Mutating a minibinder against a nuclear transport factor 2 family protein

The target is a nuclear transport factor 2 family protein from Hyphomicrobiales, and the binder is a 72-residue miniprotein.

Target sequence: MPSDPVWTLERSFWLEGASFYDAHLHAGAVMIFPHMGTLDRISIIESLAAASRWTEVEMEERHTAAADHTIVLTYLAVAHRDTDPPYRAFCSSTYVRTGDDWMMLAHQQTPQD

Starting binder: MSNSFWDRNLKKMSPEAKRSAKENGIDPKQIIMLMIQSPNAPELEAKTPDGVVIITRKRKGDKYYLTFKRLK

Predicted complex (target, then binder):
Amino acid sequence: MPSDPVWTLERSFWLEGASFYDAHLHAGAVMIFPHMGTLDRISIIESLAAASRWTEVEMEERHTAAADHTIVLTYLAVAHRDTDPPYRAFCSSTYVRTGDDWMMLAHQQTPQD
Amino acid sequence: MSNSFWDRNLKKMSPEAKRSAKENGIDPKQIIMLMIQSPNAPELEAKTPDGVVIITRKRKGDKYYLTFKRLK
């Protein structure tokens, strides 16, 4: 399926660190974290140093929407890390095709609770 | 996108919380980054040259207040 590569990328954005982000975030990428507002690319990557990455993530209730050169993913994330309770959030991510690659342009999390 | 995100979120910390963070050797910006990466954690862990500090966050209105406990 055309969307399978982006689901692999989406999982990696939860589990991987700064080098993965630097390679796969679009130049104009933005993210909205709960209660914090919009972060730009540089600040997103900088923030990764503050805590350990998630060690597991389940992505439930997956949906895709596609337009020319664009894929939007929506899902319920269930993320796990040794020191934290499980984190559940409804998420969206937007990927744009750049040459042969998909790059994340936008991501937003809405905590389930 | 200049510093508006950082300015807005720093303003949500009470002046007392910012002062206490600096007294414990913690940059308030580091605390904001901990919140970004640990949205569901009841306590945040900050590593400093003098050891680990546990930060508990309580939101009151448009501000949040922090308590700091240094682990021995």

The site on the target spans a loop from F33 to L39, a helical stretch from I42 to A50, further loop residues including W54 and R81, and the strand residues Y87, Q109 and P111. All structures and outcomes here are computed predictions, unverified by experiment. Each trial mutates the reference, the best binder so far. Mutated residues always belong to the binder.

Trial 1. Q: Does F5→W/N9→E/Q37→S leave predicted binding better or worse than the reference? A: Far worse, with no reliable pose. In the reference, F5 of helix 1 rests on target M36, G37 and L39, and N9 hydrogen-bonds to the target M36 backbone. Q37 of helix 3 bonds to target S47 and R81 and touches L48. Tryptophan may crowd the loop, glutamate cannot donate a hydrogen bond, and serine may be too short.

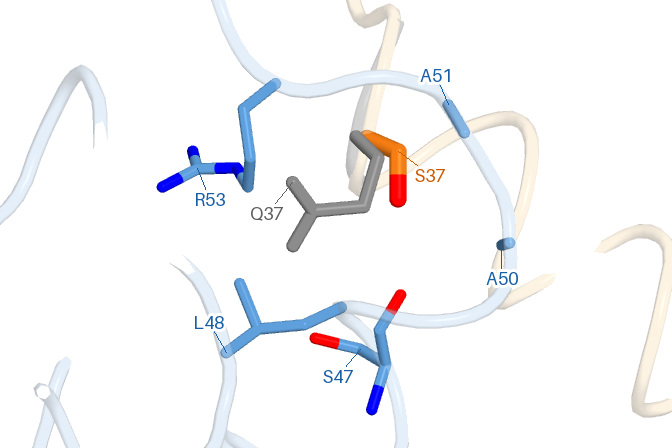
Q37→S laid onto the reference pose near target S47 and L48, with the old side chain gray, the new one orange and target residues blue. These views use one predicted model apiece and draw its polar contacts as dashes; the text counts only contacts that most of the models share.

Trial 2. Q: Is predicted binding preserved, improved or reduced by M33→I/M35→L/N40→M? A: Greatly reduced, and the placement becomes uncertain. On binder helix 3, M33 lies against target E46 and S47, and M35 against target M36. Branched replacements may fit less well than flexible methionine. The loop mutation also removes the amide of N40, which bonds to the backbone of target P85 and P86.

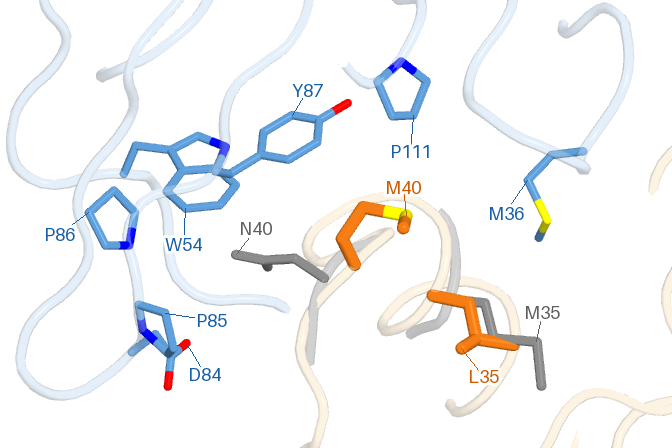
N40→M and M35→L with target M36, P85, P86 and Y87.

Trial 3. Q: What would you expect from M1→K/S38→Q/N40→L? A: Expect roughly unchanged binding, so the reference stays. The binder's first residue loses target T38. In the loop after helix 3, Q38 packs against target A51 and R81 instead of hydrogen-bonding to R81, while L40 trades backbone bonds for contact with target P111. Binder P39 also gains target W54. New packing plausibly offsets the lost bonds.

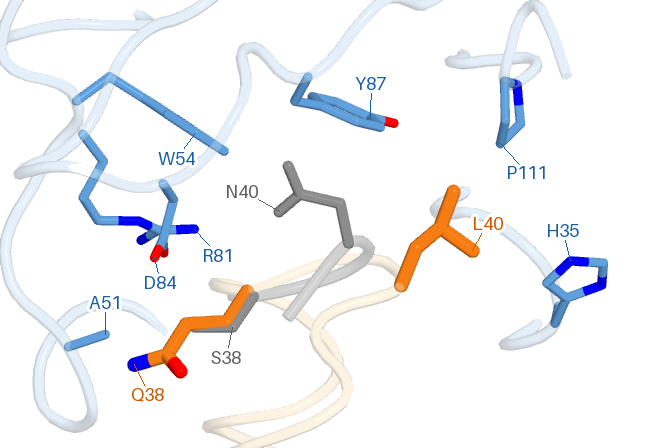
N40→L and S38→Q with target A51, R81 and P111.

Trial 4. Q: If I introduce F5→Y/M35→K/A41→E, does predicted binding go down? A: Yes, steeply, and no dependable pose emerges. Tyrosine adds a hydroxyl to the ring lying on target M36 and L39, and lysine brings a charge beside that same methionine. Binder loop residue A41 grazes target D84, which could repel a glutamate. Any of these might be responsible.

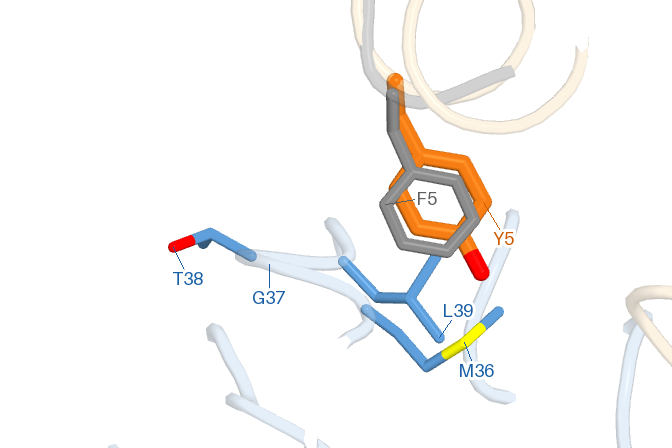
F5→Y laid onto the reference pose by target M36, G37, T38 and L39.

Trial 5. Q: What happens to predicted binding in the K29→F/M33→W/I36→L variant? A: It falls sharply, with no settled pose. All three positions lie on helix 3. Phenylalanine cannot keep the K29 salt bridge to target E46, and tryptophan may be too bulky against the target helix. Leucine moves the branch point of I36, which nestles among target F33, M36, L39 and S47.

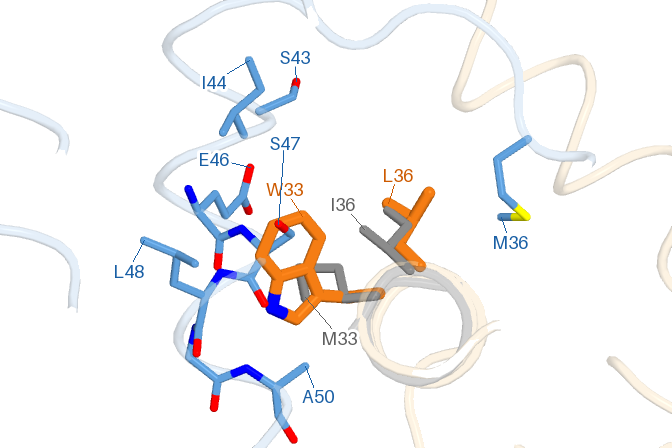
M33→W and I36→L laid onto the reference pose near target M36, E46 and S47.

Trial 6. Q: Would K29→M/M33→F/M35→L tighten or loosen the modelled grip? A: Loosen it greatly, leaving the pose unclear. Again the charge facing target E46 disappears, and a ring replaces the methionine beside target S47. M35→L recurs from trial 2, but its other mutations differ and could equally explain the loss.

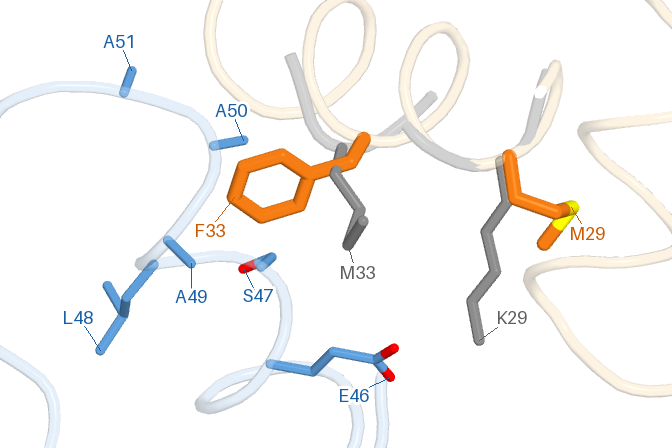
M33→F and K29→M laid onto the reference pose by target E46, S47 and A50.

Trial 7. Q: Is the binder predicted to do better or worse with M33→Y/L34→M/Q37→L? A: Much worse, and it cannot be placed with confidence. Leucine lacks the amide with which Q37 can bond to target S47. Tyrosine puts another ring against the target helix, and methionine reshapes the contact between L34 and target A50. The lost amide and added bulk are both plausible causes.

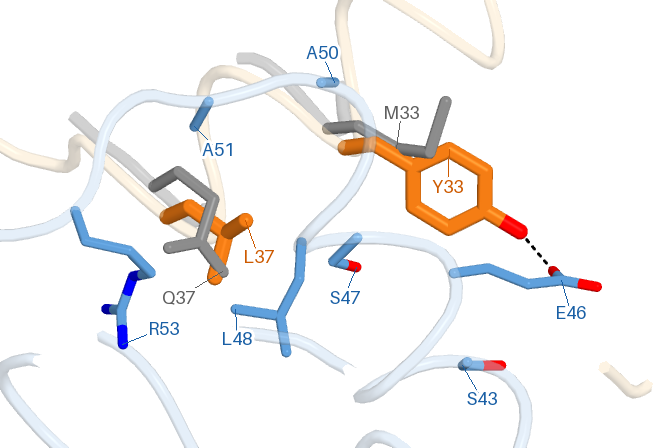
Q37→L and M33→Y with target E46, S47, L48 and A50.

Trial 8. Q: Does Q30→K/I36→V/P42→K preserve, improve or reduce predicted binding? A: It improves it, and this variant becomes the reference. V36 keeps target F33, M36 and L39 but loses S47 in this model. Valine retains isoleucine's branching next to the backbone, which may suit that hydrophobic patch. Neither new lysine, in helix 3 or the following loop, holds a steady target contact. Binder P42's packing on target P85 and the K29 salt bridge both disappear, so the contacts do not explain the gain.

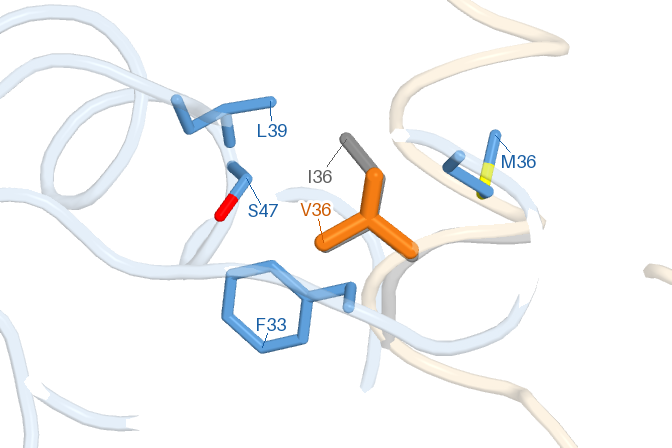
I36→V among target F33, M36, L39 and S47.

Trial 9. Q: What would you expect if F5→M/M35→Q/V36→N were applied? A: Expect far weaker binding, without a credible pose. All three original side chains touch target M36. Losing the ring and placing polar amides against a greasy surface probably undermines this cluster.

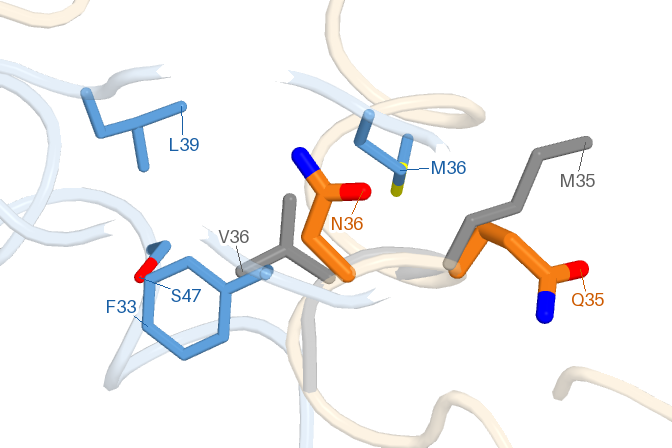
V36→N and M35→Q laid onto the reference pose by target F33, M36 and L39.

Trial 10. Q: So if I introduce F5→T/L34→F/Q37→N, does predicted binding drop? A: Yes, by a lot, and the pose is unresolved. Threonine offers much less surface to target M36 through L39, and phenylalanine adds bulk over target A50. Asparagine keeps the amide but is one carbon shorter than glutamine, so it may not reach target S47.

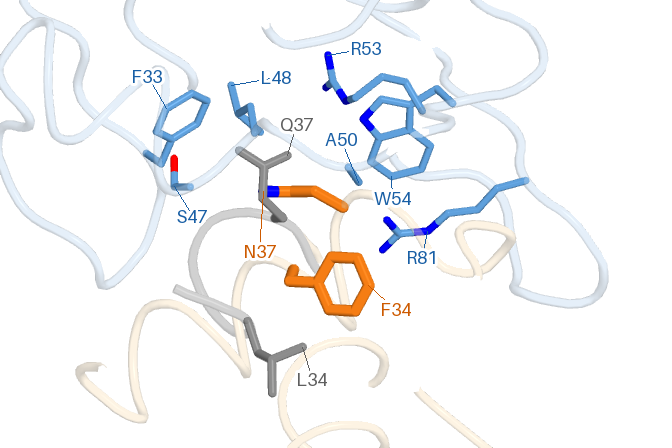
Q37→N and L34→F with target S47, L48, A50 and R81.

Trial 11. Q: What happens to binding with I32→L/V36→T/P39→A? A: It likely plunges, and no trustworthy pose remains. I32 of helix 3 only brushes target M36. Threonine has valine's shape but brings a hydroxyl to the hydrophobic patch. Alanine removes the proline ring lying on target W54 and Y87 and may slacken the binder loop. These last two seem the likelier causes.

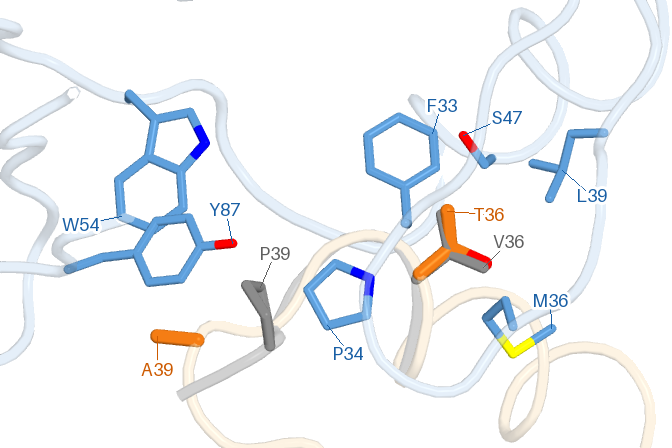
V36→T and P39→A with target F33, M36, L39, W54 and Y87.

Trial 12. Q: Would M1→S/W6→Y/K12→R tighten or loosen the predicted grip? A: Tighten it, making this the new reference. Position 1 has no steady contact before or after. In helix 1, W6 only skims target S43, whereas Y6 hydrogen-bonds to target E46, and R12 keeps lysine's bond to the target H35 backbone. Binder R8 gains a bond to the target T38 backbone, R59 bonds to target H35, and P39 meets target P34. The added bonds may explain the gain, though no mutation is tested alone.

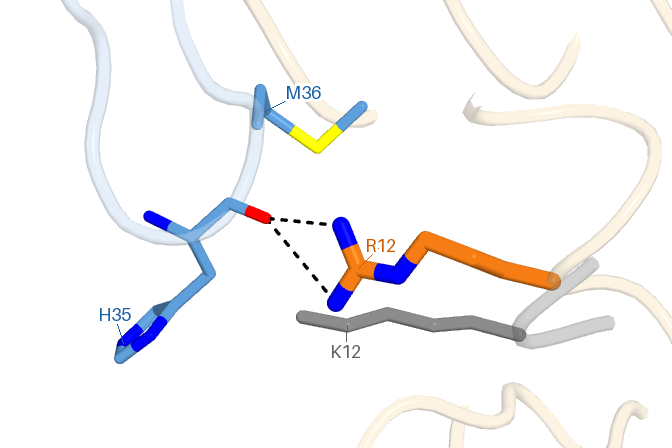
K12→R beside target H35 and M36.

Trial 13. Q: Does F5→L/I32→M/R59→N leave modelled binding better or worse? A: Worse. L5 leaves target M36 and L39 for D40. Binder M32 now packs against target M36, but binder M35 loses it. On strand 2, N59 still bonds to target H35 but lacks arginine's packing. Binder N9 shifts its backbone bonding from target M36 to G37 and T38, and binder R8 loses its bond, suggesting that helix 1 slips without the ring.

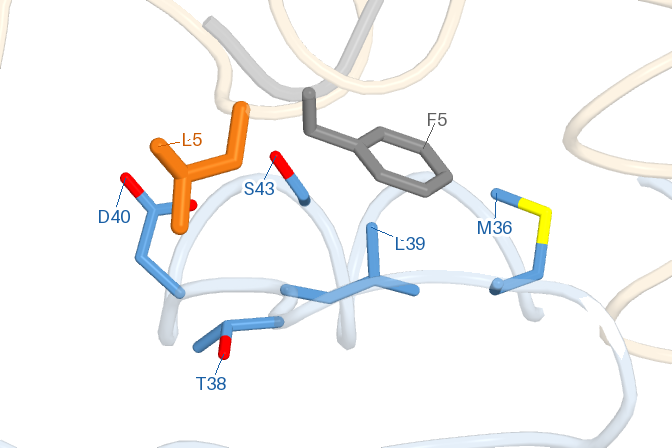
F5→L with target M36, L39 and D40.

Trial 14. Q: Is predicted binding preserved, improved or reduced following S2→G/L34→F/R59→L? A: Reduced. Near the binder's N-terminus, G2 still grazes target D40 but no longer S43. F34 touches target A50 as leucine does, gaining no new partner for its bulk. L59 packs against target H35 without arginine's hydrogen bond. These small changes do not identify a cause.

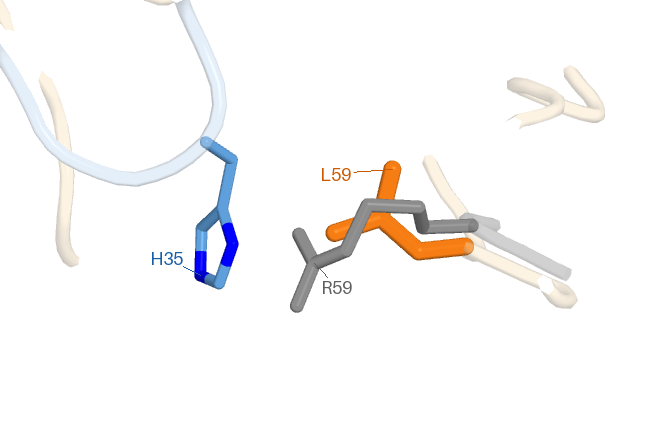
R59→L beside target H35.

Trial 15. Q: What would you expect from V36→F/Q37→S/P39→I? A: Expect much weaker binding, with no convincing pose. Phenylalanine probably overfills the space V36 occupies among target F33, M36, L39 and, in this reference, S47. Serine again shortens position 37, and isoleucine replaces the rigid proline against target P34 and Y87.

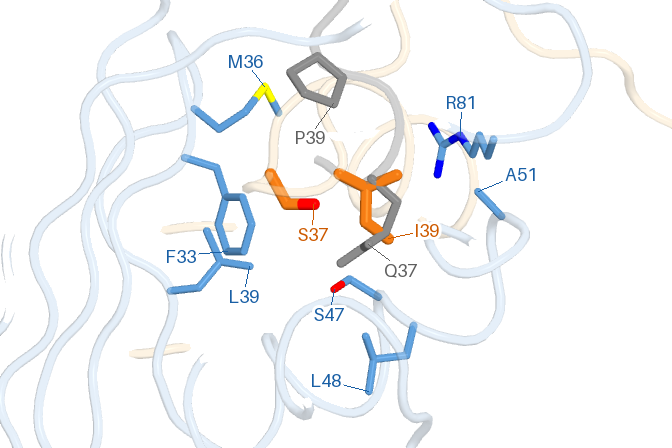
Q37→S and P39→I laid onto the reference pose near target F33, S47, L48 and R81.

Trial 16. Q: If I introduce L10→I/R57→Q/R59→I, does predicted binding go down? A: No, it goes up, and the variant becomes the reference. Position 10 in helix 1 and position 57 in strand 2 make no steady target contact either way. I59 packs on target H35 without a hydrogen bond, like L59, so losing that bond is a poor explanation for trial 14. Binder F5 gains target T38 and S43, and Y6 bonds to the target S43 backbone, while binder N40 loses its bond to target P85. Isoleucine's preference for strands, or a better seated helix 1, may help.

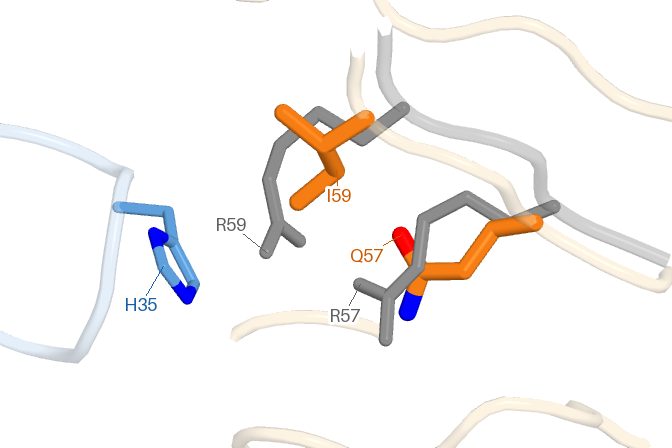
R59→I and R57→Q near target H35.

The best design combines the mutations of trials 8, 12 and 16. It is predicted to bind far better than the start, with a confidently modelled interface.

Final binder: SSNSFYDRNIKRMSPEAKRSAKENGIDPKKIIMLMVQSPNAKELEAKTPDGVVIITQKIKGDKYYLTFKRLK

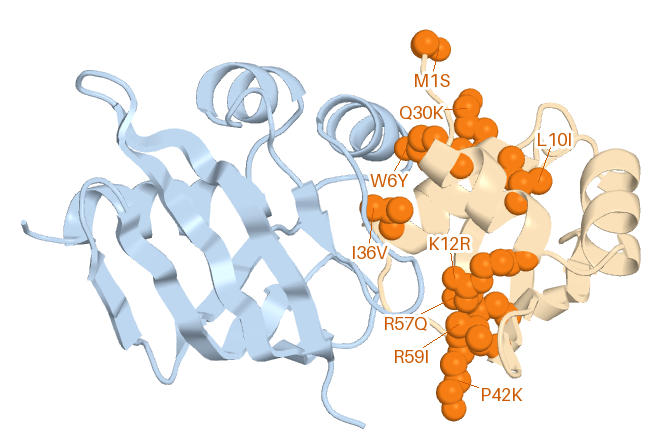
The whole final complex, with the target pale blue, the binder pale orange and side chains that differ from the start as orange spheres.

What does this target want? Mutations always come in threes here, so preferences at single positions are inferences. The predictions favor a hydrophobic cluster around target F33, M36 and L39: phenylalanine at binder position 5, methionine at 35, and a compact, nonpolar valine or isoleucine at 36. Along the target helix, they favor binder M33 and L34 near A50 and a full-length glutamine at 37 for S47. Binder P39 belongs against target P34 and Y87.

Around this core, the favored design offers hydrogen-bond donors to the target's backbone: binder Y6 for S43 and S47, R8 for T38, N9 for M36, and R12 and Y64 for H35. Binder I59 packs on target H35. Binder K29 pairs with target E46 again in the final model, although trial 8 improves without that bridge. Binder positions 1, 38 and 40 appear more tolerant.

The predictions argue against replacing binder F5, M33, M35, Q37 or P39, and especially against polar side chains at 35 or 36 and aromatic rings at 33, 34 or 36.